The starting design is a nanobody that sits against the loops and strands of a DUF3892 domain-containing protein from Methanobacterium. All structures and binding outcomes described here come from computation, not measurement.

Target sequence: MSKWADYCISAVRYNNTGNHIEKVQVCEDYGKTLGNFEEWLRSNVISSLDNNKTFVTILMNEGGSCSRGVDVHGVNVNGKKYIRTDEDQTTQDNLGDLPRF

Starting nanobody: QVQLQESGGGLVQPGGSLRLSCAASGFTISDAVMYWVRQAPEKGLEWVSTIDVKNGDTYYKDSVKGRFTVSRDNAKNTLYLQMNSLKPEDAAQYYCATELKDDGELLFYRGQGTQVTVSS

Structure prediction before any mutation:
């Protein structure tokens, strides 16, 4: 069973305006299963992306199971890096419909 | 097929001890995150303890911290829960559990459980 990515993100906390990530819940992808989740700061995600680590989102299904979501990547807009799941070149972070915590 | 089989439950007095075992088959616990959860009558599943077997980290619900210890024996593919200083509120059906990938999803697996009864 292969990894979905190096890390999986299950939840996100944005700042008050909703355009900047403060923290995420993330685990390492062990291959057949996922490691335990921990809180990472935005800077930890950026640093990992800069070191060529891959991220995907995971989504909670009805009934408690989780599914692989979509790839997460960095985009550079006006000299600043943003964390996104889409290909839009906006000046904000966006991890889609992940649960907030 | 993935199977988890709990054992070691029983009747104890308050302050007593029990050691639960969880034999796993169909996967190797050494690369897994394993859980102990419990269910008292008319309640939902309650998380008790986690061990990330790959890195060795352990985690406990506050009410059991210092009294319960999760451990494993990778060679026997078996998870353990040592329960000391048992209280009436610890009485429940105890399950070991894990989550494993299957066809693009992470699925939850648990055994049939083992009953812990604490009576004064």
């Amino acid at each position: 069973m292969s990894k979905w990515a190096d890390y999986c993100i299950s939840a996100v906390r944005y700042n008050n305006t909703g355009n900047h990530i403060e923290k995420v819940q993330v685990c390492e992808d062990y291959g057949k299963t996922l490691g335990n989740f921990e809180e990472w700061l935005r800077s930890n995600v950026i640093s990992s992306l800069d070191n060529n680590k891959t991220f995907v989102t995971i989504l909670m299904n009805e009934g408690g199971s989780c599914s692989r979501g979509v790839d997460v990547h960095g985009v550079n807009v006006n000299g600043k890096k943003y964390i996104r799941t889409d290909e839009d070149q906006t000046t904000q972070d966006n991890l889609g419909d992940l649960p907030r915590f | 097929q993935v199977q988890l089989q709990e054992s070691g439950g029983g009747l104890v007095q308050p302050g007593g001890s029990l050691r639960l075992s969880c034999a796993a088959s169909g996967f190797t616990i050494s690369d897994a995150v394993m859980y102990w959860v419990r269910q008292a009558p008319e309640k939902g599943l309650e998380w008790v303890s986690t061990i990330d077997v790959k890195n060795g980290d352990t985690y406990y619900k506050d009410s059991v911290k210092g009294r319960f210890t999760v451990s494993r024996d990778n060679a026997k593919n078996t998870l353990y829960l040592q329960m000391n200083s048992l209280k009436p509120e610890d009485a429940a059906q105890y399950y070991c559990a894990t989550e494993l990938k299957d066809d693009g999803e992470l699925l939850f697996y648990r055994g049939q459980g083992t009953q812990v009864t604490v009576s004064s």

Residues are numbered sequentially along each chain, not by an antibody scheme. The binder's CDR1 and CDR2 meet the target loop running from Asp29 to Asn36. CDR3 grips the same loop and also forms backbone hydrogen bonds with target Cys66 and Arg68. Each candidate is compared with the reference, the best design so far, which is initially this one.

## Candidate 1

Binder Val33 rests against target Gly35, while Glu105 grazes target Trp4, Asn61 and Ser65 through Ser67. What follows from Val33 to Phe with Glu105 to Pro?

Prediction: The candidate ranks far worse and cannot be placed reliably on the target. Phenylalanine may crowd the target loop, or proline may distort CDR3.

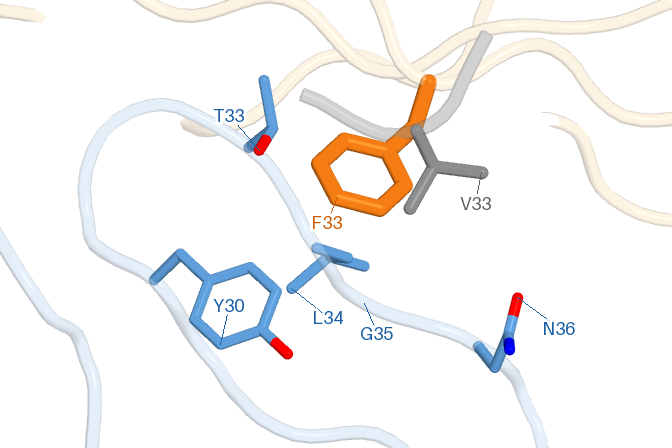
Val33 to Phe, with the old side chain gray, the new one orange, and target Tyr30 and Thr33 through Asn36 blue. Throughout, dashed lines are the polar contacts of just the one model drawn; the text counts only contacts that most of the models share.

## Candidate 2

In CDR1, Asp31 and Ala32 both brush target Thr33, and Asp31 also skims target Tyr30. Do Asp31 to Ile and Ala32 to Gln matter?

Prediction: Affinity is expected to stay about the same, so the reference stands. Glutamine settles against Thr33, but the added contact brings the pair no evident gain.

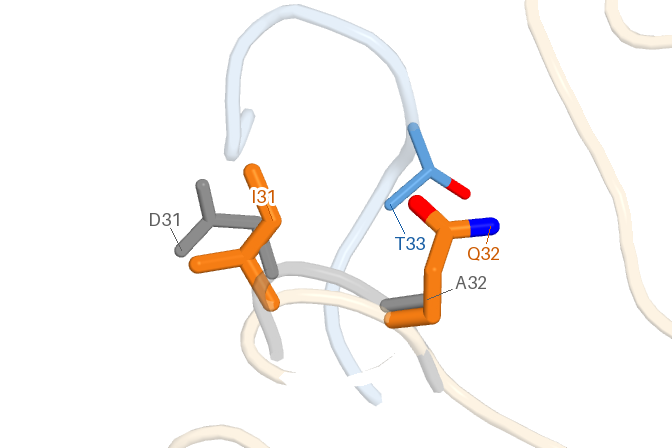
Asp31 to Ile and Ala32 to Gln beside target Thr33.

## Candidate 3

Asp52 in CDR2 lies against target Tyr30 and hydrogen bonds to both that residue and the target's Asn36 backbone. How does Asp52 to Val fare?

Prediction: This replacement is predicted to destabilize the complex greatly, leaving no dependable pose. Valine's side chain cannot accept hydrogen bonds, which probably explains the loss.

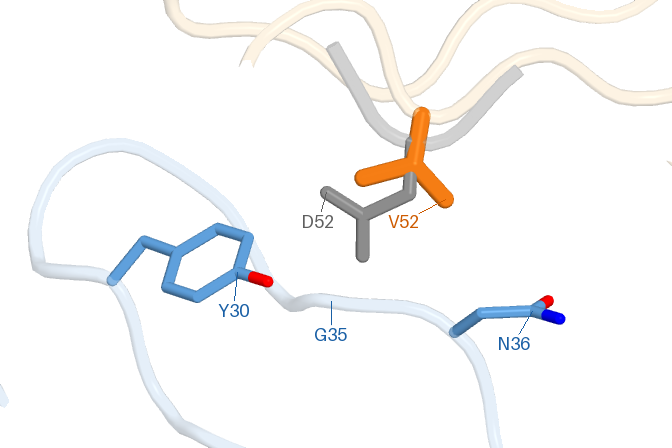
Asp52 to Val near target Tyr30, Gly35 and Asn36.

## Candidate 4

Binder Asn55 lightly touches target Tyr30, and Gly104 bonds backbone to backbone with target Arg68. What do Asn55 to Gly and Gly104 to Asp do?

Prediction: The ranking hardly moves, and neither is kept. Asp104 retains the backbone bond and leans on Arg68, while Gly55 has no lasting contact. Elsewhere, binder Asp31 gains a salt bridge to target Lys32 and Asp52 loses its packing against Tyr30, so gains and losses may cancel.

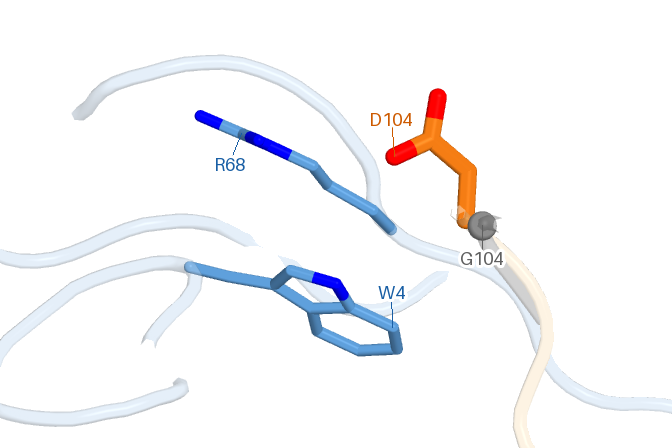
Gly104 to Asp with target Trp4 and Arg68.

## Candidate 5

Leu106 in CDR3 nestles against target Leu34 and Cys66 and pairs with the Cys66 backbone. What if Leu106 to Ile accompanies Asn55 to Asp, at the edge of target Tyr30?

Prediction: The pair is expected to reduce affinity sharply, and no clear pose emerges. Isoleucine branches closer to the backbone and may fit poorly, though the new charge at 55 could also be responsible.

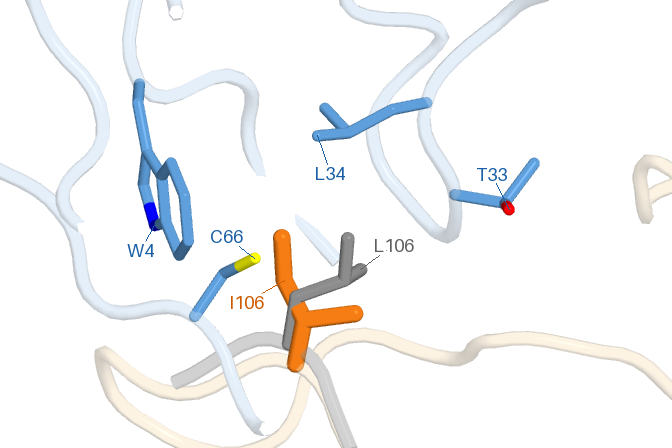
Leu106 to Ile among target Trp4, Thr33, Leu34 and Cys66.

## Candidate 6

Binder Lys101 forms a salt bridge with target Asp29, bonds to the Gly31 and Lys32 backbones, and lies along Met1 and Trp4. Binder Lys54 meets target Tyr30, and Leu106 meets target Leu34 and Cys66. What comes of Lys54 to Val, Lys101 to Arg and Leu106 to Glu?

Prediction: Together they rank far worse, without a trustworthy pose. Placing a charge against a hydrophobic patch is a plausible cause, but no replacement is isolated.

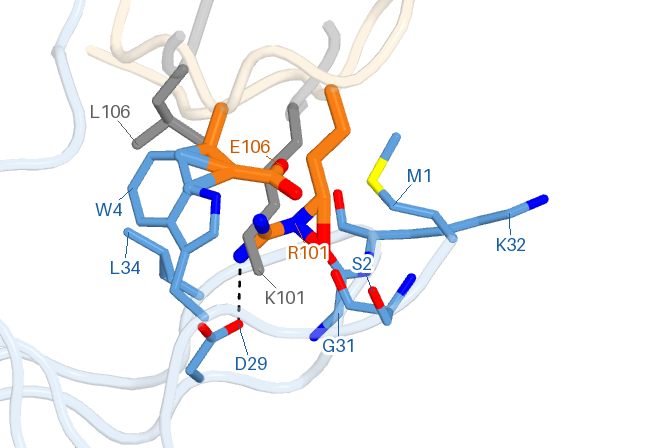
Lys101 to Arg and Leu106 to Glu near target Trp4, Asp29, Lys32 and Leu34.

## Candidate 7

Binder Lys54 contacts target Tyr30, Gly104 bonds to target Arg68, and Glu105 skims the neighboring strand. How do Lys54 to Tyr, Gly104 to Met and Glu105 to Gln affect the complex?

Prediction: They are predicted to destabilize it severely. The binder's placement is uncertain, so contacts cannot explain why.

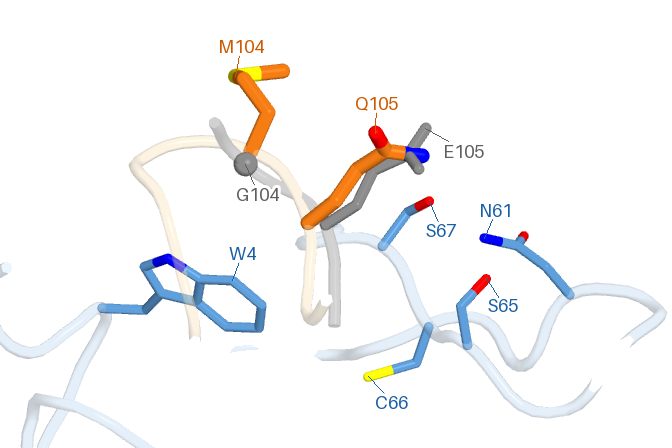
Gly104 to Met and Glu105 to Gln with target Trp4, Asn61 and Ser65 through Ser67.

## Candidate 8

Val53 in CDR2 makes no consistent contact with the target. What is the effect of Val53 to Ile?

Prediction: It ranks level with the reference and is not adopted. Isoleucine likewise stays clear of the target, which probably accounts for the tie.

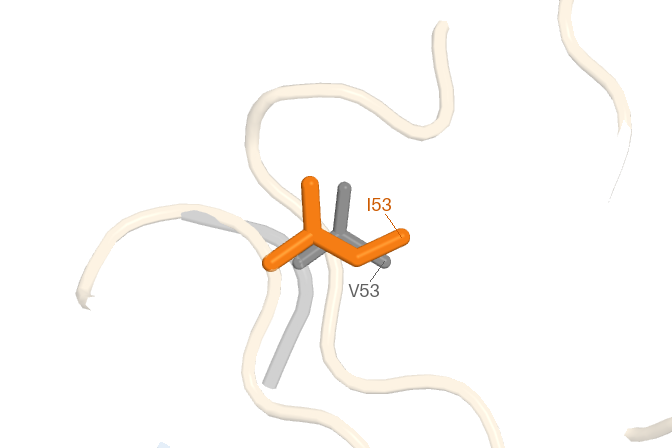
Val53 to Ile, with no target residue near enough to draw.

## Candidate 9

Binder Gly104 holds the target's Arg68 backbone, while Glu105 and Leu107 both graze target Ser65. What happens with Gly104 to Pro, Glu105 to Ser and Leu107 to Asp?

Prediction: A large reduction in affinity is expected, with no reliable pose. Proline restricts the backbone and lacks an amide hydrogen, so it may upset the pairing, although the other replacements could contribute.

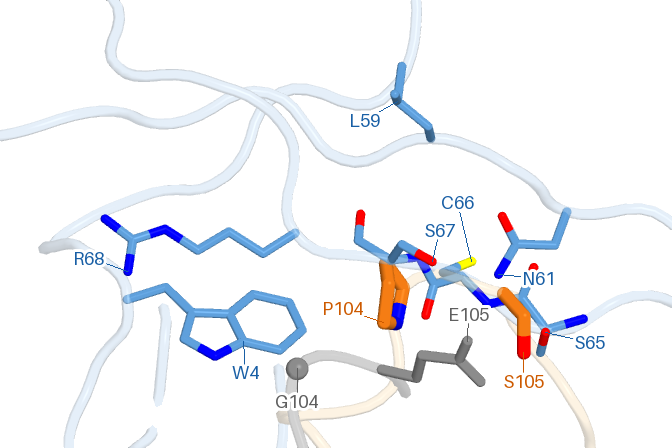
Gly104 to Pro and Glu105 to Ser, overlaid on the reference pose near target Trp4 and Ser65 through Arg68.

## Candidate 10

Binder Glu99 hydrogen bonds through its backbone to target Thr33, and Lys54 leans on target Tyr30. Where do Lys54 to Ile and Glu99 to Gln rank?

Prediction: They rank worse than the reference. Without a settled pose, the cause remains open.

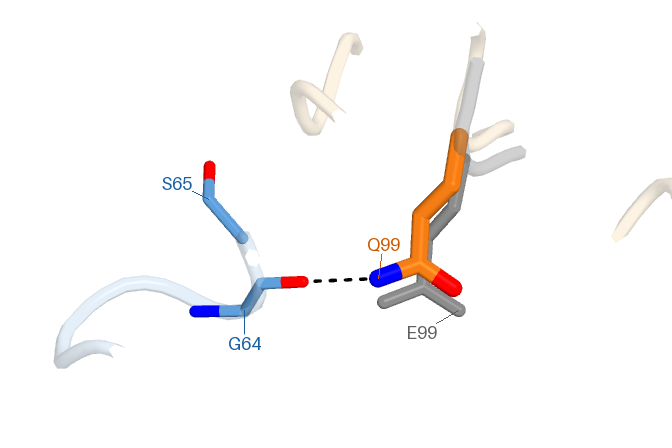
Glu99 to Gln with target Gly64 and Ser65.

## Candidate 11

Binder Tyr59 rests on target Asn36, Lys101 pairs with target Asp29, and Glu105 makes only glancing contacts. What results from Tyr59 to Arg, Lys101 to Asn and Glu105 to Asp?

Prediction: The complex is predicted to be strongly destabilized, and its arrangement is unclear. Short, neutral asparagine cannot reproduce lysine's salt bridge, making it a likely but unproven contributor.

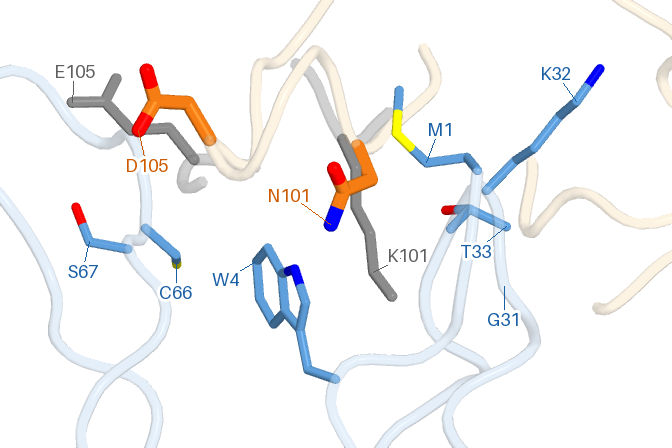
Lys101 to Asn and Glu105 to Asp, overlaid on the reference pose near target Trp4, Gly31, Lys32 and Cys66.

## Candidate 12

In CDR3, the Glu99 backbone bonds to target Thr33, and Glu105 brushes target Trp4 and the strand around Cys66. What about Glu99 to Asn with Glu105 to Ile?

Prediction: This pair is expected to enhance affinity, and the candidate becomes the reference. Both positions keep their contacts, while binder Asp31 gains a salt bridge to target Lys32, and Val33 and Val53 close against target Tyr30. Shedding negative charge may help the loops settle, but neither replacement can be credited alone.

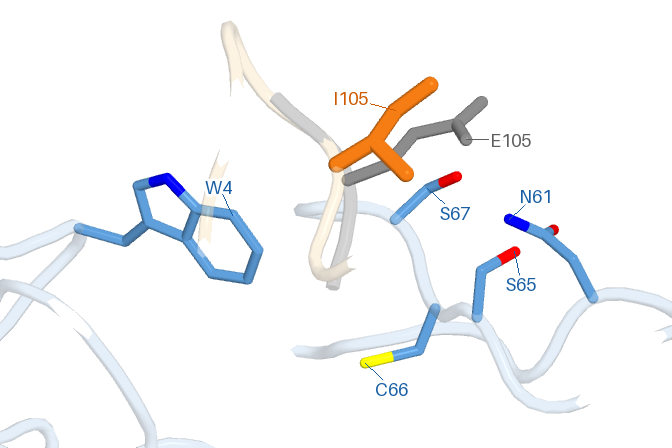
Glu105 to Ile beside target Trp4, Asn61 and Ser65 through Ser67.

## Candidate 13

Binder Leu107 only just reaches target Ser65. What does Leu107 to Tyr change?

Prediction: The candidate ranks far better and is carried forward. Tyrosine lies against Ser65, binder Phe108 meets target Cys66, and Asn99 adds hydrogen bonds to target Thr33 and the Leu34 backbone, though Lys101 loses one to target Ser2. The broad ring probably seats CDR3 more snugly along the strand.

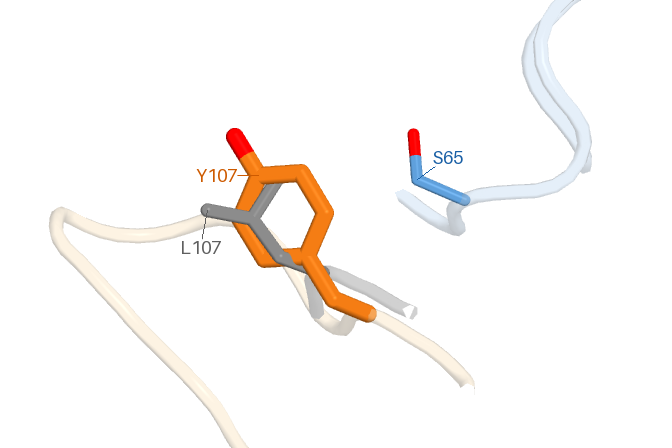
Leu107 to Tyr next to target Ser65.

## Candidate 14

In the current reference, binder Asp52 touches and hydrogen bonds to target Tyr30, Val53 grazes target Thr33, and Asp103 has no regular partner. How do Asp52 to Glu, Val53 to Ile and Asp103 to Lys perform?

Prediction: They are predicted to stabilize the complex, and all three enter the reference. Glu52 keeps the Tyr30 contacts and restores the bond to the target's Asn36 backbone, while binder Lys54 slips off Tyr30. Ile53 and Lys103 make no lasting contact, so glutamate's longer reach is a plausible explanation, though it is not tested alone.

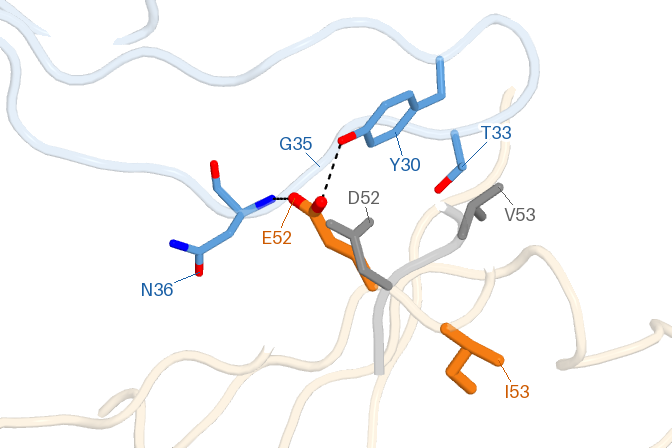
Asp52 to Glu and Val53 to Ile with target Tyr30, Thr33, Gly35 and Asn36.

## Candidate 15

Binder Val33 now fits against target Tyr30 and Gly35. What does Val33 to Ile bring?

Prediction: It is expected to reduce affinity greatly. Isoleucine keeps Tyr30 but trades Gly35 for target Thr33. Binder Glu52 and Tyr59 lose contacts with target Asn36, and Asn99 loses its packing against target Leu34, suggesting that one extra carbon pries the surfaces apart.

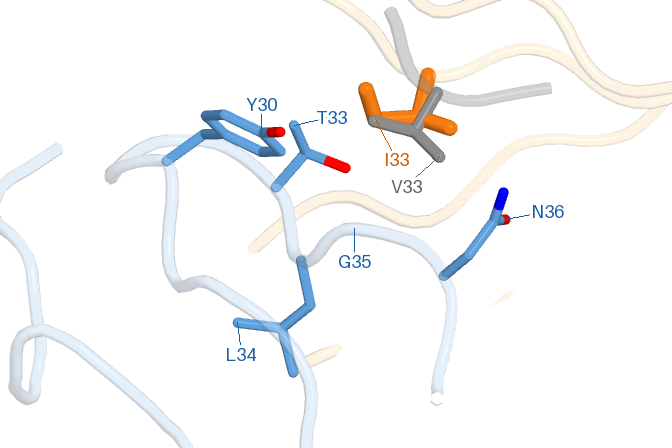
Val33 to Ile near target Tyr30 and Thr33 through Asn36.

## Candidate 16

Binder Glu52 links target Tyr30 and the Asn36 backbone through hydrogen bonds. How does Glu52 to Val compare?

Prediction: It ranks worse. Valine still touches Tyr30, but the hydrogen bonds vanish. As with candidate 3, nonpolar contact seems a poor substitute for a carboxylate.

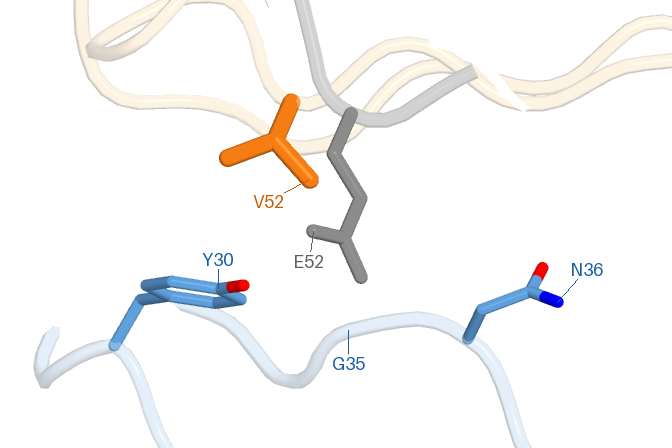
Glu52 to Val beside target Tyr30, Gly35 and Asn36.

## Candidate 17

Binder Glu52 bonds to target Tyr30 and Asn36, while Leu106 sits among target Trp4, Leu34 and Cys66. What follows from Glu52 to Tyr with Leu106 to Glu?

Prediction: Severe destabilization is predicted, with no credible pose. Tyrosine may be too bulky at 52, and glutamate probably suits the hydrophobic patch poorly, but their effects cannot be separated.

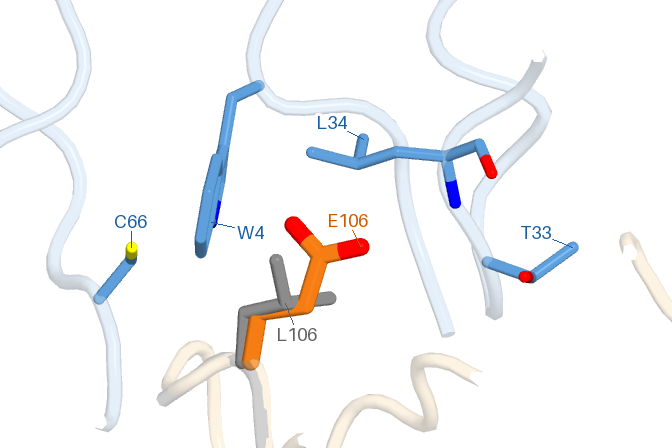
Leu106 to Glu, overlaid on the reference pose with target Trp4, Thr33, Leu34 and Cys66.

## What the predictions favor

The best design is candidate 14, which ranks far better than the start and has a confidently predicted interface. It carries Asp52 to Glu, Val53 to Ile, Glu99 to Asn, Asp103 to Lys, Glu105 to Ile and Leu107 to Tyr.

Final nanobody: QVQLQESGGGLVQPGGSLRLSCAASGFTISDAVMYWVRQAPEKGLEWVSTIEIKNGDTYYKDSVKGRFTVSRDNAKNTLYLQMNSLKPEDAAQYYCATNLKDKGILYFYRGQGTQVTVSS

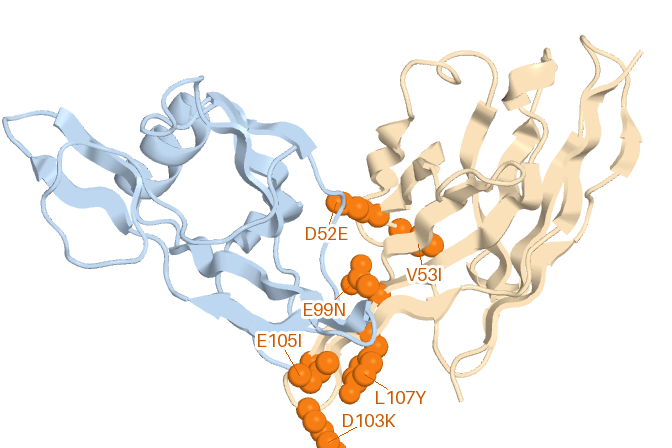
The final complex, with the target pale blue, the binder pale orange and side chains that differ from the start as orange spheres.

Against the target's Asp29 to Asn36 loop, the predictions favor a compact valine at binder position 33 and a carboxylate at 52 that reaches both Tyr30 and the Asn36 backbone. The best model also uses Asn99 for hydrogen bonds and Lys101 for a salt bridge to target Asp29, although neither position is varied alone.

Along the target's Ser65 and Cys66 strand, they favor an aromatic tyrosine at binder position 107, the clearest single gain, flanked by hydrophobic Leu106 and Phe108.

They disfavor extra bulk at 33 and valine at 52. Every candidate that replaces Lys101 or Leu106, or puts proline at 104 or 105, also ranks far worse. Those changes always come with others, but the cautious reading is to keep both residues and leave proline out of this stretch of CDR3.